# Nanobody mutants against sulfurtransferase TusA

Target, sulfurtransferase TusA: MHIDKEIDTSGLNCPLPILKAKKALNEMSSGQVLKVTATDPGAWRDFEAFARQTGNDLLMQEKTETAFVFALKRR

Starting nanobody binder, numbered sequentially along its chain: EVQLLESGGGEVQPGGSLRLSCAASGFTFDEYHDSWYRQAPGKQREWVSTIDTDGDAFYAESVKGRFTISRDNAKNTLYLQMSSLRAEDTAVYYCARISGDLDDVTSPDGFVWGQGTLVTVKP

Computed backbone of the complex, before any changes:
Amino acid sequence: MHIDKEIDTSGLNCPLPILKAKKALNEMSSGQVLKVTATDPGAWRDFEAFARQTGNDLLMQEKTETAFVFALKRR
Amino acid sequence: EVQLLESGGGEVQPGGSLRLSCAASGFTFDEYHDSWYRQAPGKQREWVSTIDTDGDAFYAESVKGRFTISRDNAKNTLYLQMSSLRAEDTAVYYCARISGDLDDVTSPDGFVWGQGTLVTVKP
């Protein structure tokens, strides 16, 4: 999967990961993919809701040993 | 310098409703993210809801469908409409303002905070 932009929101708590992700996506073109790393336990469900609410596609949602990783396709 | 003042807290019965207000002075809202947080006695502060610079609203799962955040930029006032209240919603509720420029924002300690308003949902 090609990633056009990455942001790392590790150590940040709600609402910062979704606000930073929204800002990043707004700067991107339709069809580009943003990779987001987050550690807030709430981020797992927050990014599901964020993608649904904004119309961006949640292409990947994974847990690593230390974090959650999401891939969002800019609508 | 912005100052935030919450109001509207009080006692309600389970299933009841309250509307909290947060009056801001010193700045307009159109360049800020505004949030509500709450803290129950003996618990960590918990994020409740945010309305962003575009006016889009986001909610914690525990309050989604029951709480509605809104903002009146002409009155520099943030609102939280709470309905279907439960005992677990009892807390001091705080409003907070986050700079629209997120580059230097790394923790809630960098937000502008109100003093809090108590909401008590009695059994």

Every structure and binding outcome here is computed; none has been measured.

## CDR3 and CDR1

What does Leu102→Asp do to the starting binder? This CDR3 leucine rests against target Leu19 and Lys20, with a backbone hydrogen bond to Lys20. Predicted affinity is about the same, so the start remains the running best. Asp102 has no steady target contact, but binder Glu61 gains a salt bridge to target Arg52, which may offset the loss.

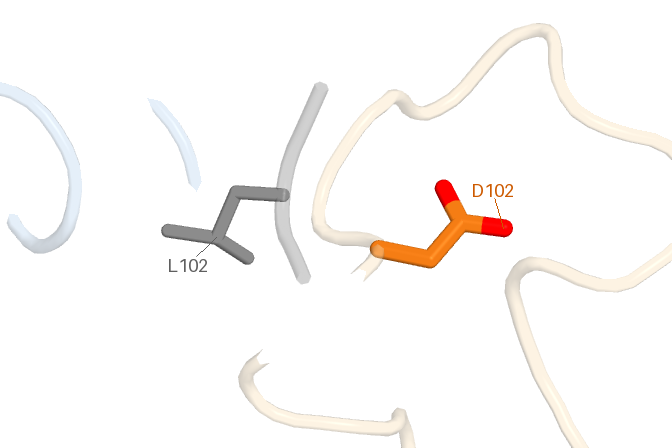
Leu102→Asp, with the old binder overlaid on the new pose, the old side chain gray and the new orange; target residues, blue in other close-ups, are too distant to draw. Throughout, dashed lines are the polar contacts of just the one model drawn; the discussion ignores those that don't recur across predictions.

How does Phe111→Trp fare, given that this CDR3 ring touches target Leu16? Predicted affinity holds level, and Phe111 stays. Tryptophan reaches target Pro15 as well as Leu16, and binder Thr106 meets target Leu12, but binder Val105 leaves Leu16. The gains and the loss may cancel.

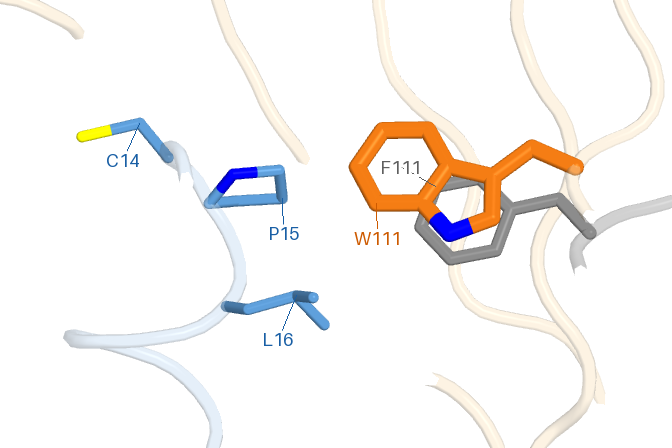
Phe111→Trp beside target Cys14, Pro15 and Leu16.

What about Asp34→Met, at a CDR1 position with no steady target contact? Predicted affinity increases, and this mutant becomes the running best. Methionine has no steady contact either, and binder Asp52 loses its packing against target Lys22 while keeping the salt bridge. The contacts do not explain the gain.

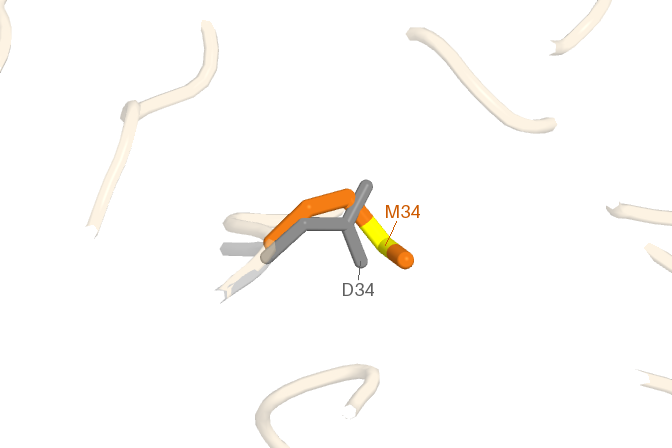
Asp34→Met, with no target residue near enough to draw.

## Around the target's Leu16–Lys23 helix

What happens with Asp52→Glu, which lengthens a CDR2 acid that is salt-bridged to target Lys22? Predicted affinity is far lower. Glutamate keeps the bridge and presses against target Leu19 and Lys22, while binder Tyr37, Phe58 and Glu61 gain contacts. These additions do not account for the loss; perhaps the longer chain holds its charge in a strained position.

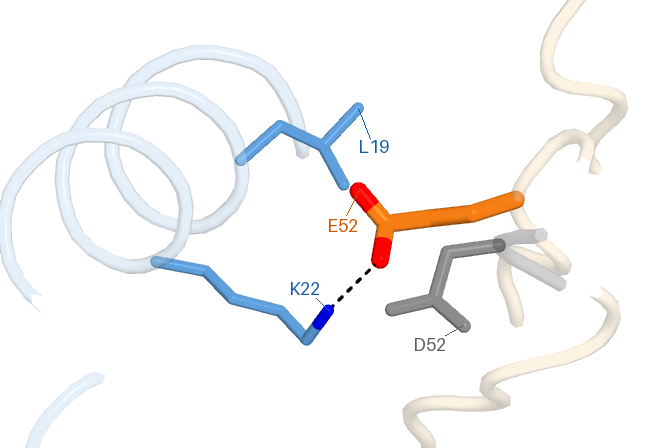
Asp52→Glu with target Leu19 and Lys22.

How does Leu102→Asp behave with Met34 in place? The leucine now touches target Leu19 and Lys23 and makes a backbone hydrogen bond to Lys20. This time the edit is expected to hurt. Asp102 again has no steady contact. Although binder Asp101 and Phe111 gain contacts, Asp103 loses its salt bridge to target Lys23, and binder Val105 lets go of target Leu16 and Lys20. The cost of removing leucine seems to depend on whether the neighboring CDR3 contacts survive.

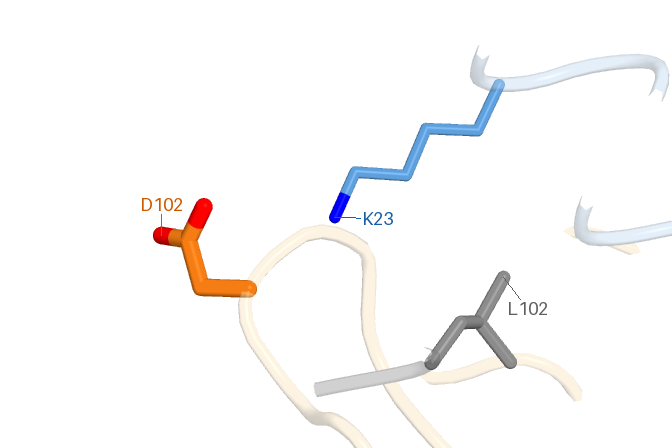
Leu102→Asp near target Lys23, with the old binder overlaid on the new pose.

What follows from Thr50→Arg, where the small CDR2 threonine sits against target Pro15 and Leu19? The mutant is expected to be a much weaker binder. It cannot be placed reliably on the target, so its contacts are unknown. A long, charged side chain probably fits poorly in this nonpolar spot.

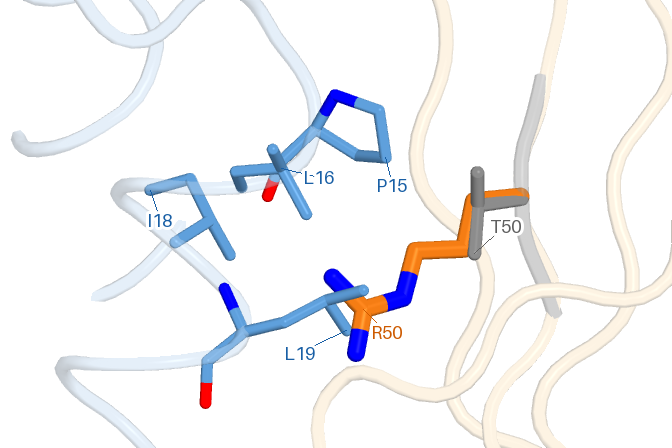
Thr50→Arg overlaid on the earlier pose, with target Pro15, Leu16, Ile18 and Leu19.

What does Phe58→Met change, when this CDR2 ring lies against target Ile18 and Phe50? Predicted affinity is essentially unchanged, and Phe58 is retained. Methionine keeps Ile18 and trades Phe50 for target Leu19, which binder Ile98 also reaches. A flexible nonpolar chain appears to be an adequate substitute.

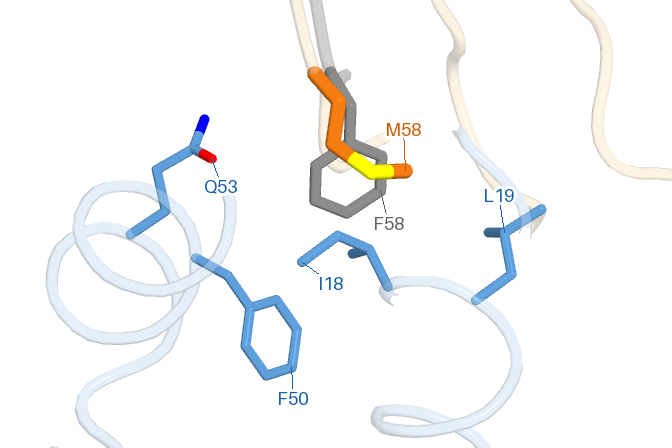
Phe58→Met among target Ile18, Leu19, Phe50 and Gln53.

How does Val105→Ile compare? The CDR3 valine touches target Leu16 and forms a backbone hydrogen bond to target Lys20. Predicted affinity decreases. Isoleucine still meets Leu16, but the hydrogen bond disappears, and binder Lys64 approaches the like-charged target Arg52. The extra bulk may shift the loop, outweighing new contacts from binder Tyr37 and Phe111.

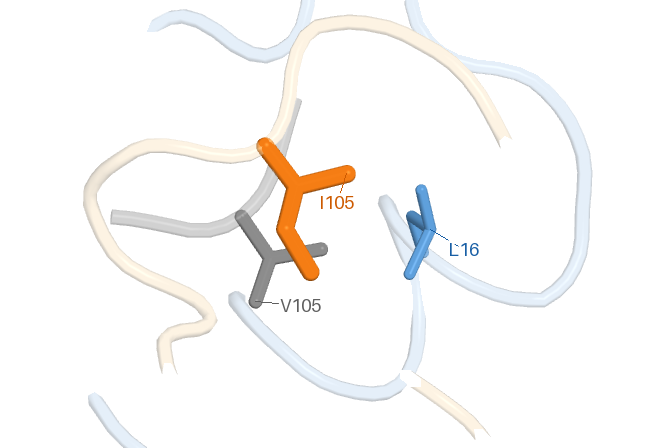
Val105→Ile next to target Leu16.

What is the effect of Asp52→Gln, which swaps the acid paired with target Lys22 for a neutral amide? Predicted affinity decreases sharply. Glutamine touches target Leu19 and Lys22, but a hydrogen bond replaces the salt bridge. Since glutamate also fares badly, added length probably matters here, possibly along with the lost charge.

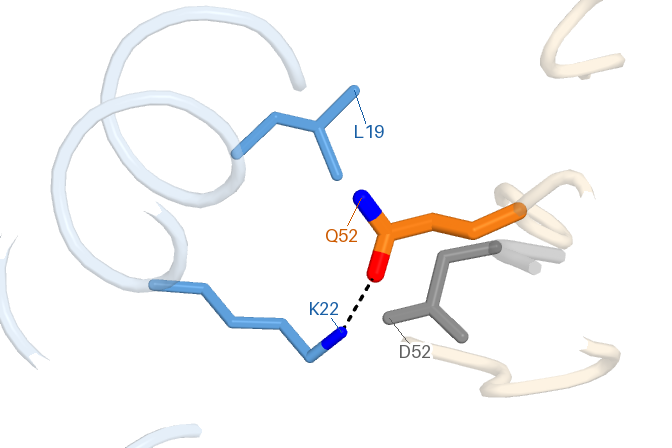
Asp52→Gln with target Leu19 and Lys22.

Where does His33→Tyr lead, given that the CDR1 histidine leans on target Leu19? This mutant is expected to be a weaker binder. Tyrosine touches the same leucine and no other contact changes, so the reason is unclear.

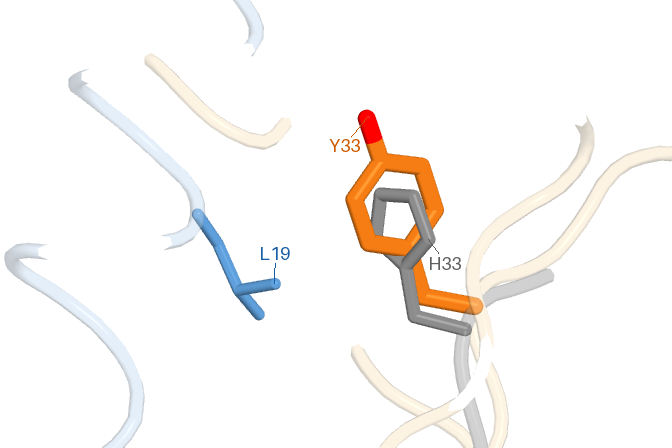
His33→Tyr against target Leu19.

What comes of Ser35→Lys, at a CDR1 serine that only grazes target Pro15? The edit is expected to hurt badly. No dependable bound arrangement emerges. Lysine likely needs more room, and more water around its charge, than this position offers.

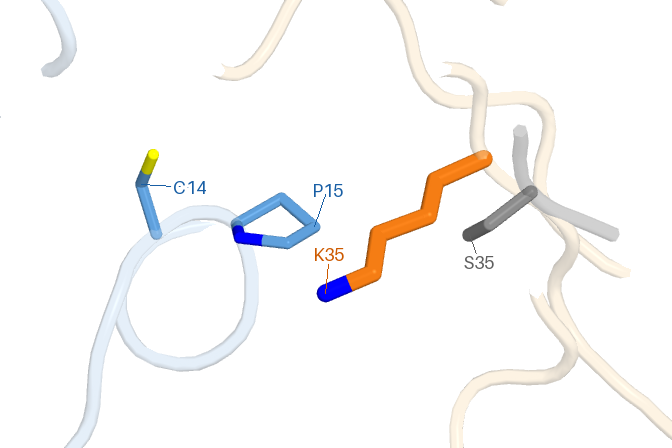
Ser35→Lys near target Cys14 and Pro15.

## CDR2 and CDR3 across the target's helices

How does the binder respond to Asp56→Tyr, which replaces another CDR2 acid salt-bridged to target Lys22? Predicted affinity is higher, and Tyr56 joins Met34 in the running best. The ring settles against target Gln53 and Thr54, while binder Asp52 and Ile98 gain packing against target Lys22 and Leu19, respectively. With other binder acids available to Lys22, the new surface contact is plausibly worth more than the lost bridge.

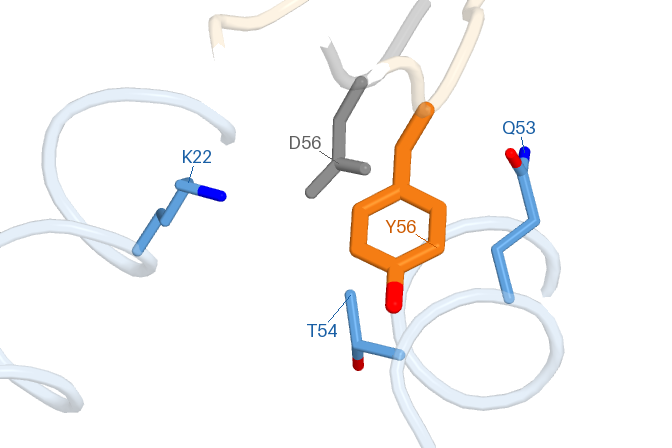
Asp56→Tyr with target Lys22, Gln53 and Thr54.

What about Ile98→Phe, enlarging a CDR3 side chain that meets target Leu19? Predicted affinity is lower. Phenylalanine keeps Leu19 and adds target Pro15, and binder Tyr56, Leu102 and Asp103 gain contacts with target lysines. The added contacts leave the loss unexplained, though the rigid ring may crowd the site.

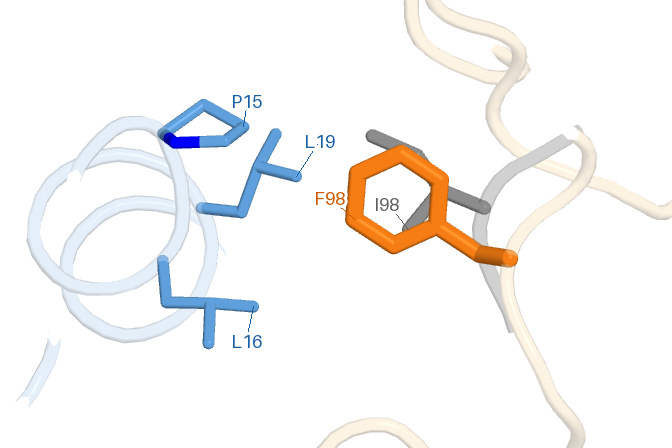
Ile98→Phe beside target Pro15, Leu16 and Leu19.

What does Asp52→Lys do, when the aspartate both lies against target Lys22 and pairs with its charge? A far weaker binder is expected, and the prediction settles on no trustworthy pose. The likely cause is repulsion between the lysines, compounded by the extra length that this position seems to tolerate poorly.

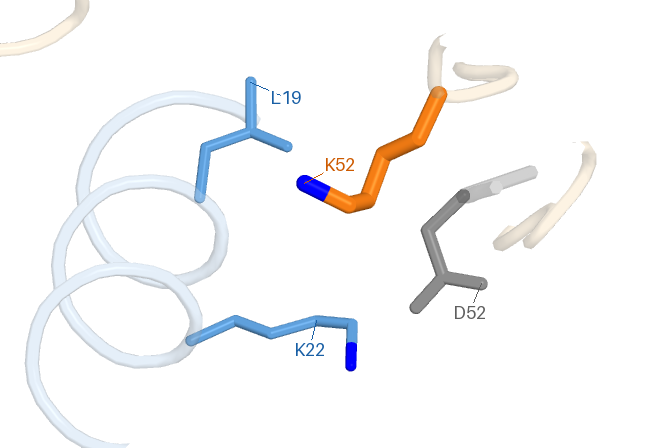
Asp52→Lys with target Leu19 and Lys22.

How does Phe58→Thr fare, removing the ring that contacts target Ile18 and Phe50? Predicted affinity is about level, and the running best keeps Phe58. Threonine only brushes target Pro15 and Ile18, and binder Ala57 and Ile98 lose their contacts. Binder Tyr56, however, now touches target Phe50 and hydrogen-bonds to Gln53, which may compensate.

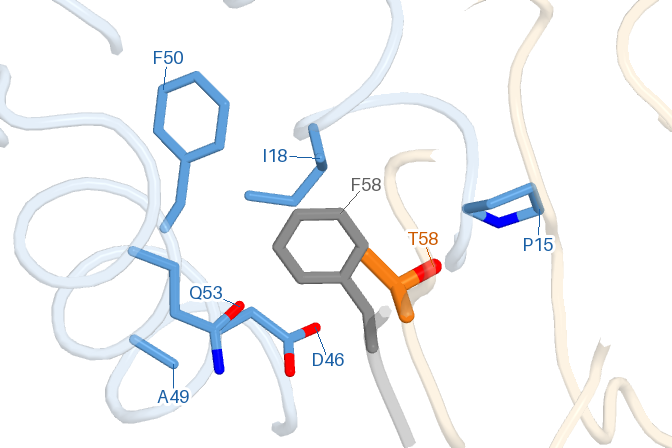
Phe58→Thr amid target Pro15, Ile18, Asp46, Ala49, Phe50 and Gln53.

What results from Ala57→Asn, at a CDR2 residue with a backbone hydrogen bond to target Gln53? The edit is expected to help, and the running best now carries Met34, Tyr56 and Asn57. The hydrogen bond persists, binder Phe58 gains target Ala49, and binder Leu102 loses target Lys23. Asparagine adds no contact of its own, so it may act through the loop's shape.

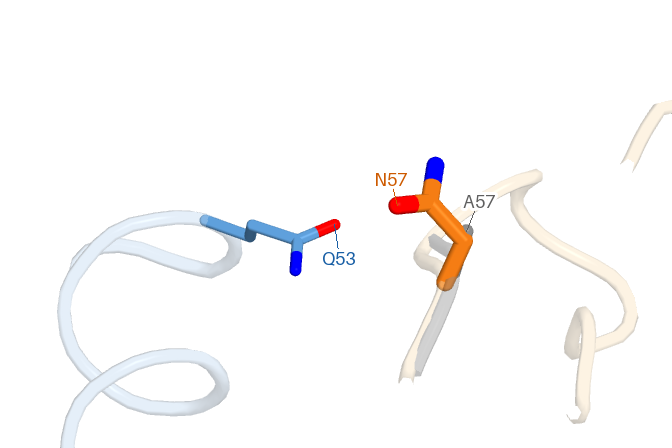
Ala57→Asn next to target Gln53.

What happens with Thr106→Val, where the CDR3 threonine touches Leu12 in a target loop? Predicted affinity scarcely moves, and Thr106 stays. The similarly shaped valine makes the same contact, suggesting that threonine's hydroxyl contributes little.

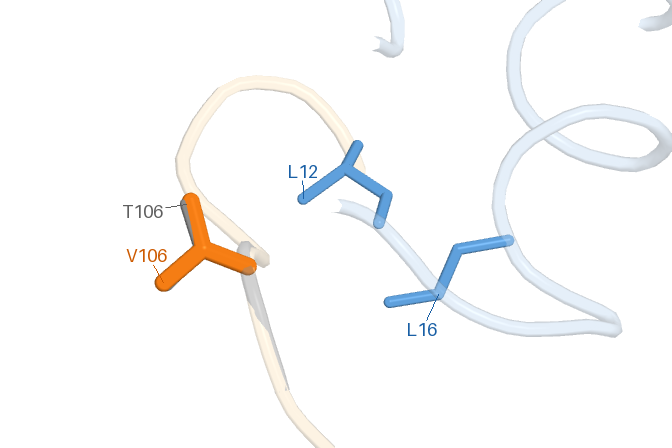
Thr106→Val near target Leu12 and Leu16.

How does Asp52→Glu behave in this running best, where the aspartate packs and pairs with target Lys22? Predicted affinity decreases. Glutamate keeps both interactions and adds target Leu19. Binder Tyr56 and Phe58 gain contacts, but binder Asn57 loses its bond to target Gln53, and Phe58 leaves target Ala49 and Phe50. The longer acid again appears to fit less well, here perhaps by displacing CDR2.

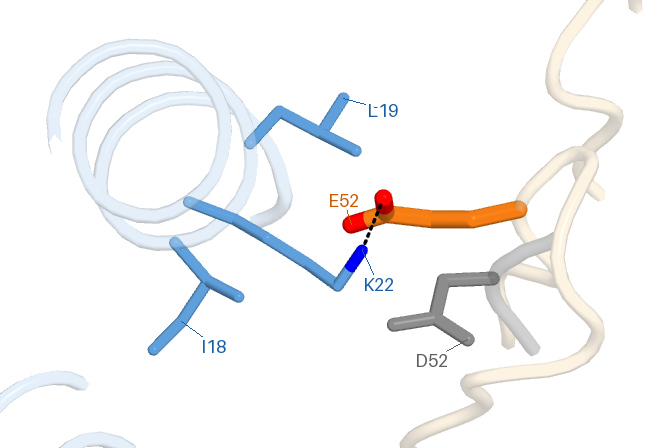
Asp52→Glu with target Ile18, Leu19 and Lys22.

What does Tyr56→Asp do, restoring the starting residue in place of the ring on target Gln53 and Thr54? Predicted affinity is much lower. Aspartate turns to target Lys22 and reforms the salt bridge. Binder Thr50 and Phe111 gain contacts, while binder Phe58 and Thr106 lose target Ala49 and Leu12, respectively. Both directions of this swap suggest that the ring contributes more than the charge.

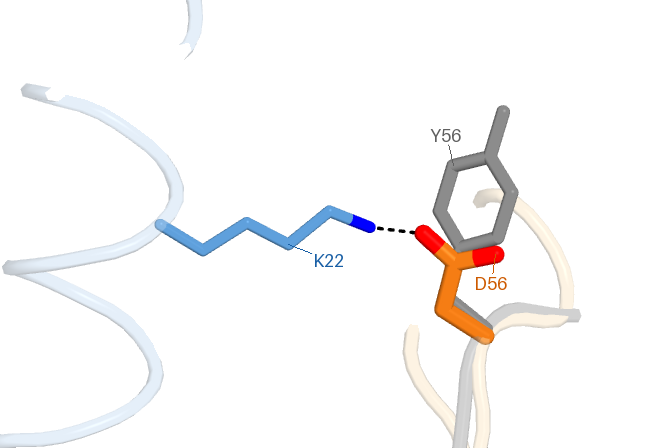
Tyr56→Asp near target Lys22, with the old binder overlaid on the new pose.

## The whole interface

The best design overall carries Asp34→Met + Asp56→Tyr + Ala57→Asn. Its predicted affinity is far higher than that of the start, and its interface is modelled with confidence.

Final binder: EVQLLESGGGEVQPGGSLRLSCAASGFTFDEYHMSWYRQAPGKQREWVSTIDTDGYNFYAESVKGRFTISRDNAKNTLYLQMSSLRAEDTAVYYCARISGDLDDVTSPDGFVWGQGTLVTVKP

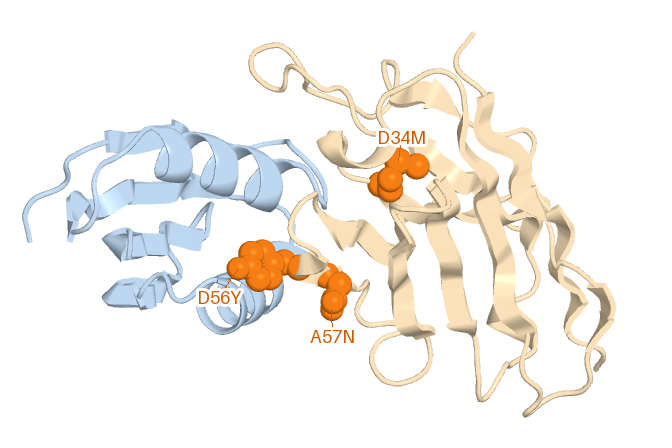
The final complex, with the target pale blue, the binder pale orange and the side chains changed from the start as orange spheres.

The predictions favor a binder that covers the target's nonpolar Pro15, Leu16, Ile18 and Leu19 while placing acids beside its lysines. Binder His33, Trp47, Thr50, Phe58, Ile98, Leu102 and Val105 provide the cover, with Leu102 and Val105 also making backbone hydrogen bonds to target Lys20. Binder Asp52 and Asp54 pair with target Lys22, and binder Asp103 with target Lys23.

Within the binder, the predictions prefer a short acid at 52, where aspartate outperforms glutamate, glutamine and lysine. They also favor tyrosine over aspartate at 56, asparagine over alanine at 57, and methionine over aspartate at the non-contacting position 34. Position 58 tolerates methionine or threonine, 106 valine, and 111 tryptophan.

They disfavor long, positive side chains at binder positions 35 and 50, the bulkier replacements tried at 33, 98 and 105, and aspartate at 102 once Met34 is present. Several mutants add contacts yet lose predicted affinity, so on this surface a side chain's fit appears to matter more than how much it touches.